# Fitting a nanobody to a CENP-V/GFA domain

This site on a CENP-V/GFA domain-containing protein from Pseudomonadota mixes acidic side chains with nonpolar patches across strands and loops. A binder must cover the greasy surfaces without leaving charged groups deprived of both water and hydrogen-bond partners.

Target sequence: MSKIYTGGCLCGSIRFTATNPNNSHTCSCDICRKHTGAPTVVWIEFNAGNVEWTGKSGKPTTWRSSDTSSRAFCQQCGSSVGAIDDAPVIALLVGGFDDPNDADLAPEFHSFTDMQPTWWQKEVN

Starting nanobody: DVQLVESGGGLVQAGGSLRLSCAASGFTFSRHNMYWGRQAPGKGREWVSFIGFRGKLIAYASSVKGRFTISRDNAKNTLYLQMNNLKPEDTALYYCAKGPEYGSLGVDSWGQGTQVTVSS

Computed backbone of the complex, before any changes:
Amino acid sequence: MSKIYTGGCLCGSIRFTATNPNNSHTCSCDICRKHTGAPTVVWIEFNAGNVEWTGKSGKPTTWRSSDTSSRAFCQQCGSSVGAIDDAPVIALLVGGFDDPNDADLAPEFHSFTDMQPTWWQKEVN
Amino acid sequence: DVQLVESGGGLVQAGGSLRLSCAASGFTFSRHNMYWGRQAPGKGREWVSFIGFRGKLIAYASSVKGRFTISRDNAKNTLYLQMNNLKPEDTALYYCAKGPEYGSLGVDSWGQGTQVTVSS
């Protein structure tokens, strides 16, 4: 049986359930950094049919970020939630998951590492 | 330089089949999500199918699900679209496209396209 993941925005207006996570990766491109305010973010990708929007606001608000995809966010509290491709693929930010600790959510790859701040991932003892 | 070269289009009767290929060069093919899209006359471009770089995450437009199959051969740097039970509404210029390396969603390059024409 597939594990069901849950999450949403800070205020709870946008909620989701999701199954069968794939292609967990970091992204440090400038769009990701500017949209979220974080120096890097973790995306987890799903077939769109495996994501259900369960909150009272239904589907998140979107902003068209490219020819083929939109960034998804909660209009009420501003939380970045994900990205919705014109293909039926949805990427969700790991920070929106209620329990982010499952190994299947851990990033396997790093994207745009050349755009990370130079101090990012510096070892701290 | 990124090159995406589609082939395999043509004229086919409704109910028939075609297999499209997209030969990729100028980037590490196995690290990129790949797409098929199409553009019918007088319409905007629409996506058709998606395959993740590991070949595991696969998606289809509802209009083609069950009839089209996307696949990739990372050893040959080639993307495929098997199109079965073709309908006149499938008539379009078909493009392959790539996302960024290990990428987040989205397309950063398109091919020139190959014409598929389905007669009734």

All structures and binding changes here are computed rather than measured, and reflect how a structure prediction model rates each interface. Substituted positions always belong to the binder.

## Round 1: L to S at position 105

In CDR3, L105 lies against target E45, A83, D85, V89 and A91. Serine improves predicted binding and is kept. It only grazes target S69, so the benefit may come from removing nonpolar bulk beside two acids.

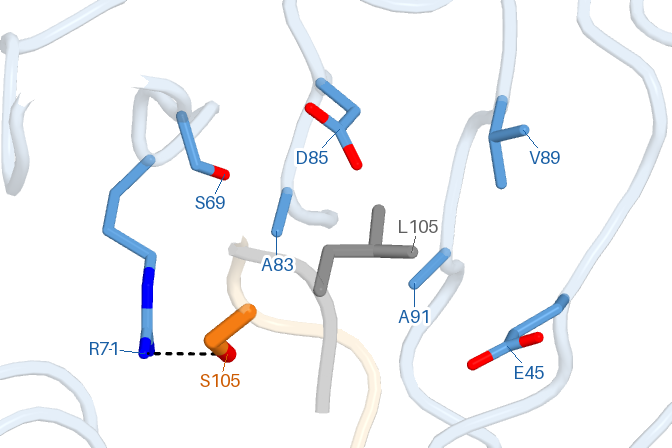
L (gray) to S (orange) at position 105, with target residues including E45, S69 and D85 in blue. The close-ups each come from a single predicted structure, whose polar contacts are dashed; the text follows the consensus of the predictions, so the two can differ.

## Round 2: L to H at position 57

L57 in CDR2 rests on target N22, F46, N47 and V89. With histidine, predicted binding is greatly reduced. The model cannot place this variant reliably; a polar ring may suit the patch poorly.

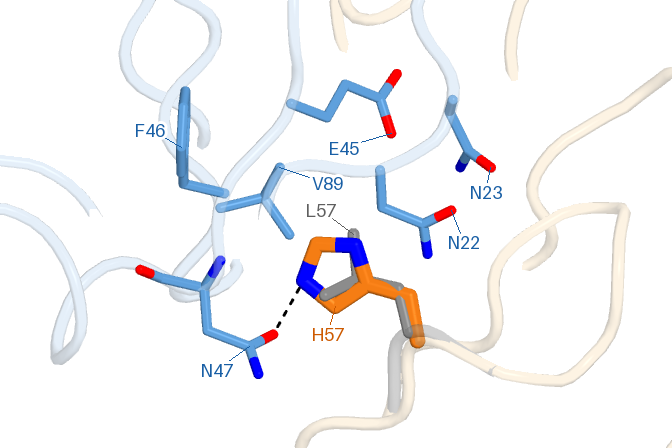
L to H at position 57, with target N22, F46, N47 and V89.

## Round 3: G to K at position 106

G106 in CDR3 brushes target T68, S69 and D85. Lysine reduces predicted binding, so glycine stays. K106 just reaches target T68, and binder L57 gains contact with target E45, neither of which explains the loss.

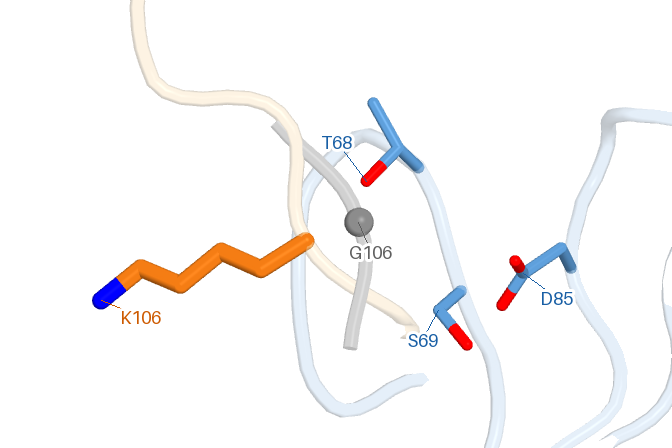
G to K at position 106, with target T68, S69 and D85.

## Round 4: I to T at position 58

I58 in CDR2 lightly touches target N47. Predicted binding is reduced with threonine, despite a new backbone hydrogen bond to that residue. Isoleucine may support the loop better.

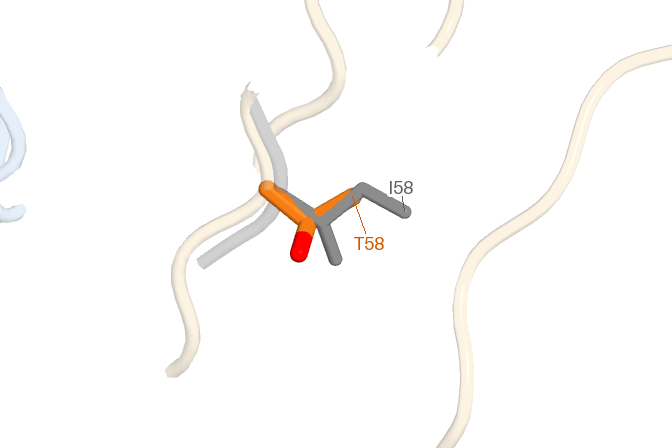
I to T at position 58, with no target residue near enough to draw.

## Round 5: R to N at position 54

R54 in CDR2 forms a salt bridge with target E108 and leans on target F109. Asparagine greatly improves predicted binding and joins S105 in the best design so far. N54 has no stable target contact, but binder L57 now meets target E45, and the binder's G106 backbone hydrogen-bonds to target D85. The shorter side chain may let other parts settle.

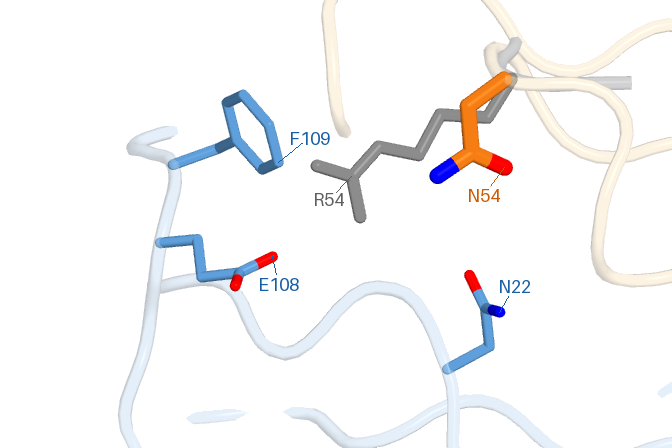
R to N at position 54, with target N22, E108 and F109.

## Round 6: E to H at position 101

E101 in CDR3 makes a backbone hydrogen bond to target S111. Histidine sharply reduces predicted binding. The bond survives, so the contacts leave this result unexplained.

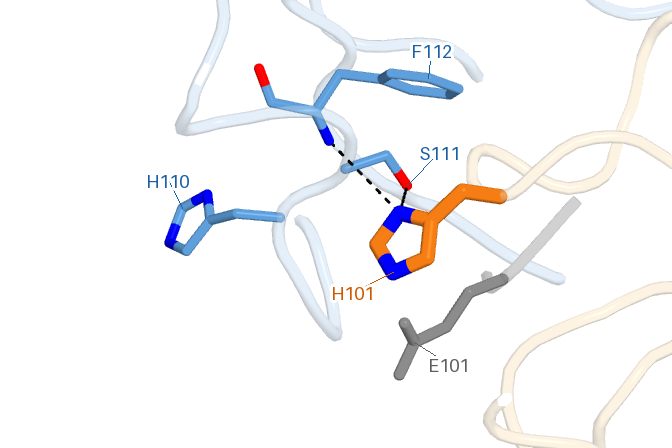
E to H at position 101, with target H110, S111 and F112.

## Round 7: V to S at position 107

V107 in CDR3 holds target T68 through packing and a backbone hydrogen bond. Predicted binding is much reduced with serine. S107 finds no lasting contact, the binder shifts, and backbone bonds to target H25 and D85 disappear. Valine probably helps brace the loop.

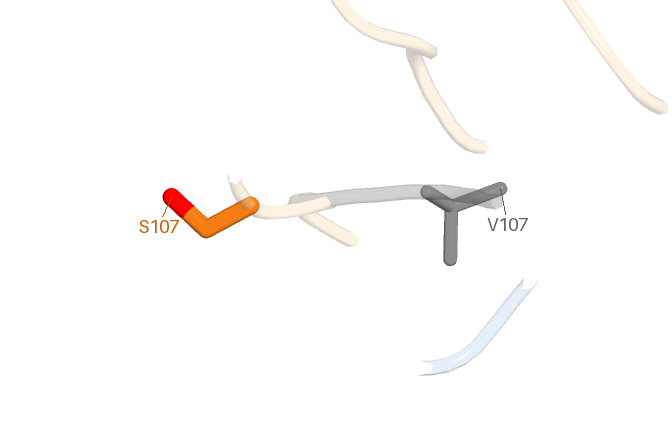
V to S at position 107, with the old binder laid onto the new pose and no target residue near enough to draw.

## Round 8: Y to P at position 102

Y102 in CDR3 sits against target F109. Proline leaves predicted binding greatly reduced. It touches target H25 and F109 and makes backbone hydrogen bonds with target H25 and S111, while binder E101 loses its own bond to the latter. These gains apparently cannot replace the aromatic ring.

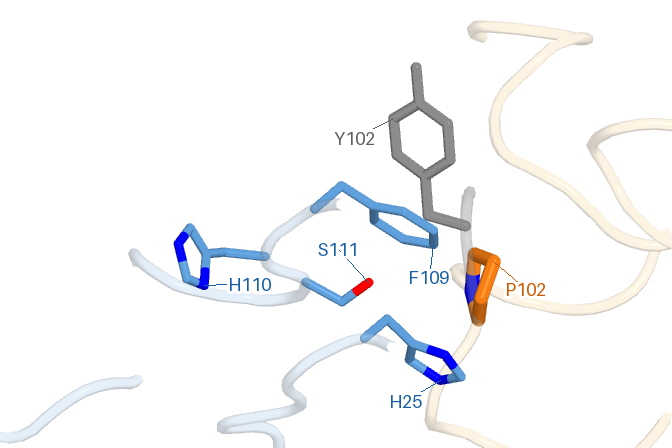
Y to P at position 102, with target H25, F109 and S111.

## Round 9: G to Q at position 103

G103 in CDR3 skims target N23, H25, E45 and S111. With glutamine, predicted binding is strongly reduced. Q103 has no consistent partner, and binder S104 loses its backbone bond to target H25. The loop may need glycine's small size or flexibility.

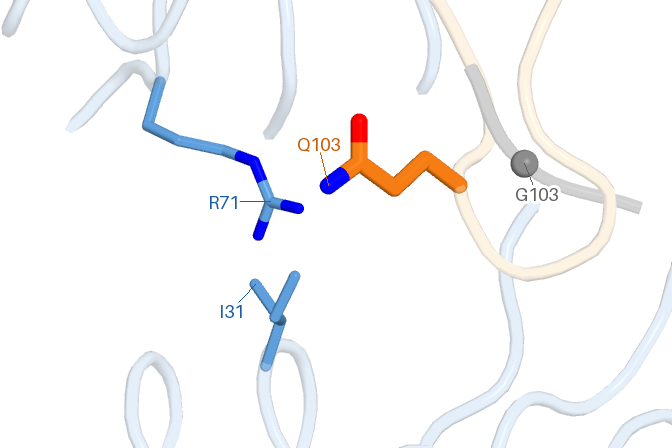
G to Q at position 103, with target I31 and R71 and the old binder laid onto the new pose.

## Round 10: Y to Q at position 102

Glutamine replaces the tyrosine lying on target F109. Predicted binding is greatly reduced. Q102 gives up that packing and only brushes target H25 and S111, suggesting that a flexible amide is a poor substitute for a ring.

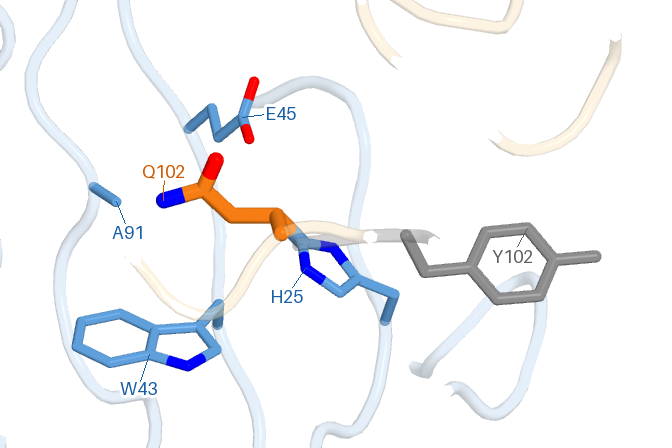
Y to Q at position 102, with target H25, W43, E45 and A91 and the old binder laid onto the new pose.

## Round 11: L to W at position 57

Binder L57 now contacts target N22, E45, F46 and N47. Tryptophan sharply reduces predicted binding. It trades target N47 for V89, and hydrogen bonds from binder N33 and Y35 to target E45 and D85, respectively, vanish. Its bulk may disturb the wider fit.

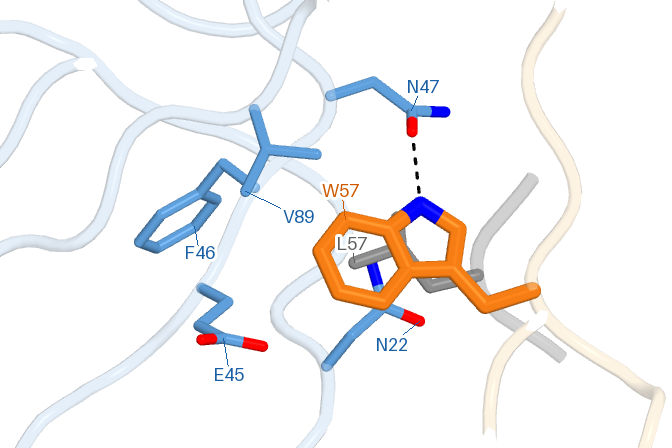
L to W at position 57, with target E45, F46, N47 and V89.

## Round 12: Y to L at position 102

Leucine takes tyrosine's place against target F109. Predicted binding is much reduced, although L102 retains that contact and adds a backbone hydrogen bond to target S111. Taken with proline and glutamine, this suggests that the aromatic ring matters beyond mere hydrophobicity.

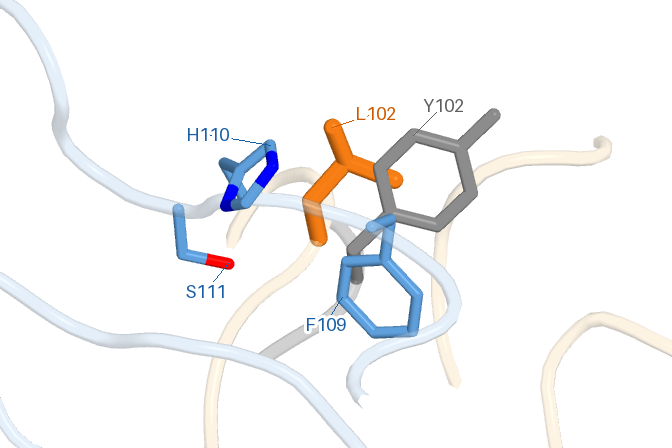
Y to L at position 102, with target F109, H110 and S111.

## Round 13: G to K at position 106

With N54 in the binder, G106 makes a backbone hydrogen bond to target D85. Lysine now improves predicted binding and is carried forward. It only grazes target T68 and F112, while binder Y35 and V107 lose hydrogen bonds, so the contacts offer no clear reason. Only position 54 differs from round 3: a substitution's effect can depend on another loop.

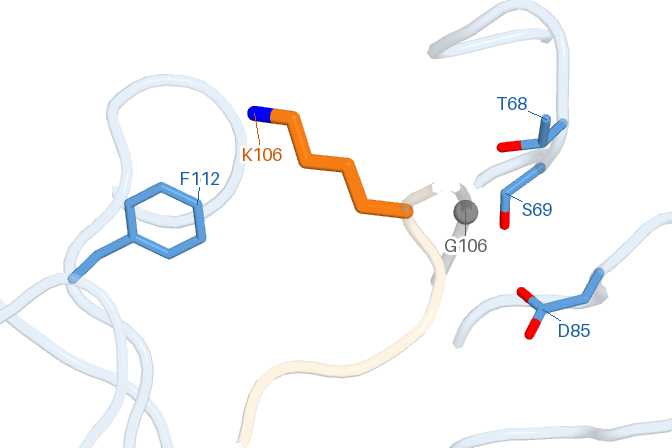
G to K at position 106, with target T68, D85 and F112.

## Round 14: S to L at position 105

In the best design so far, S105 hydrogen-bonds to target D85. Restoring leucine greatly reduces predicted binding. L105 makes a backbone bond to target S69 and covers target A83, D85 and A91. As in round 1, the aspartate seems to prefer a small polar neighbour.

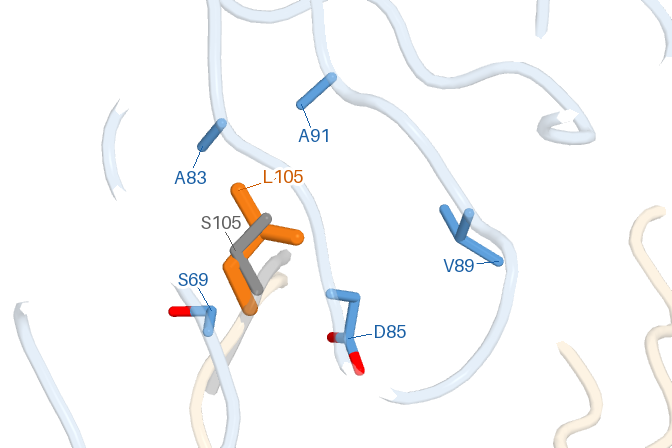
S to L at position 105, with target S69, A83, D85 and A91.

## Round 15: L to F at position 57

Phenylalanine replaces the leucine nestled among target N22, E45, F46 and N47. Predicted binding is strongly reduced. F57 keeps those contacts and adds target V89, but binder N33 loses its bond to target E45 and binder F53 its packing on target N23. Rings seem to fit here less well than a branched chain.

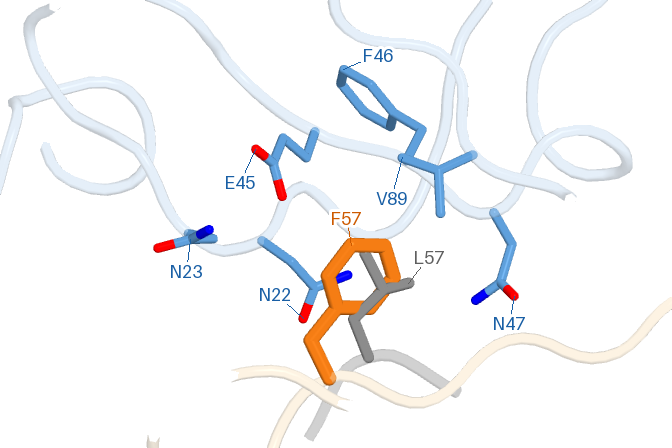
L to F at position 57, with target N22, E45, F46, N47 and V89.

## Round 16: S to D at position 105

Aspartate replaces the serine bonded to target D85. The result is greatly reduced predicted binding. D105 forms a salt bridge with target R71, but binder S104 loses contacts with target H25 and E45. Repulsion from the nearby target acids may outweigh the new attraction.

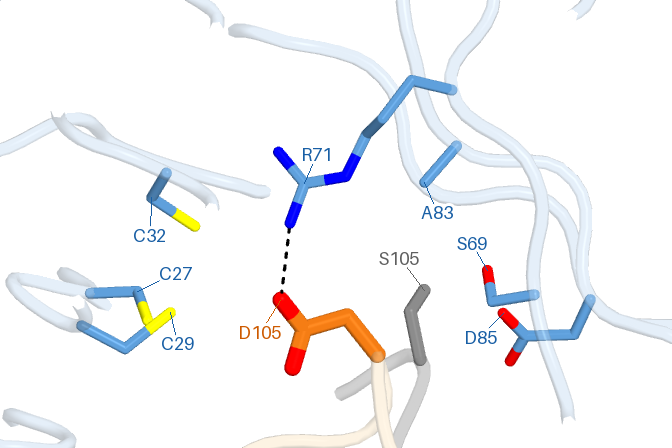
S to D at position 105, with target S69, R71 and D85.

## Round 17: F to Y at position 53

F53 in CDR2 presses against target N23 and F109. Tyrosine sharply reduces predicted binding. It preserves both contacts and hydrogen-bonds to target N23, while binder L57 loses its packing on target E45. Accommodating the hydroxyl may displace the loop.

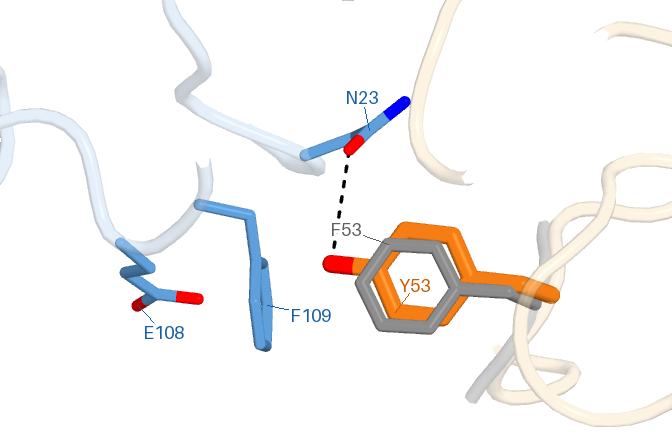
F to Y at position 53, with target N23, E108 and F109.

## The resulting design

The best design overall carries R to N at position 54, L to S at position 105 and G to K at position 106. Predicted binding is greatly improved over the start, and the interface is modelled with confidence.

Final sequence: DVQLVESGGGLVQAGGSLRLSCAASGFTFSRHNMYWGRQAPGKGREWVSFIGFNGKLIAYASSVKGRFTISRDNAKNTLYLQMNNLKPEDTALYYCAKGPEYGSSKVDSWGQGTQVTVSS

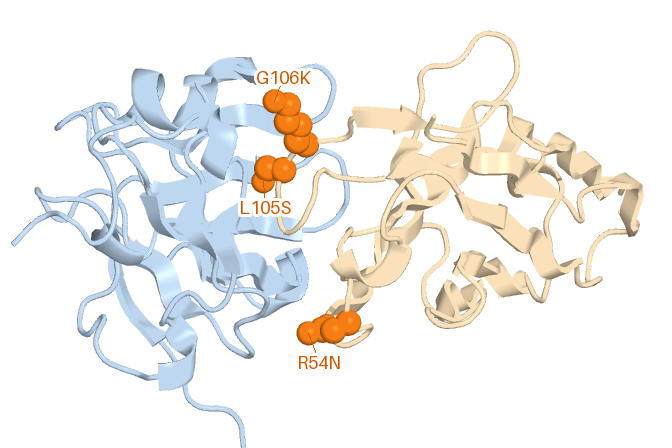
The final complex, with the target pale blue, the binder pale orange and the substituted side chains as orange spheres.

## What this target wants from a binder

The predictions favor binder F53 and Y102 as aromatic partners for target F109, branched L57 against the patch around target F46, and V107 against target T68. Binder Y35, W47, F50 and A59 cover target residues 86 to 89, although no substitution tests them.

Near the acids, they favor neutral hydrogen-bonding groups: binder S105 pairs with target D85, and the untested N33 with target E45. They also favor keeping binder E101 and G103, shortening position 54 to asparagine and, with that asparagine present, placing lysine at 106.

In the binder, the predictions argue against rings at 57, an added hydroxyl at 53, threonine at 58, losing the ring at 102, leucine or aspartate at 105, and serine at 107. An extra contact, even a salt bridge, does not by itself improve predicted binding.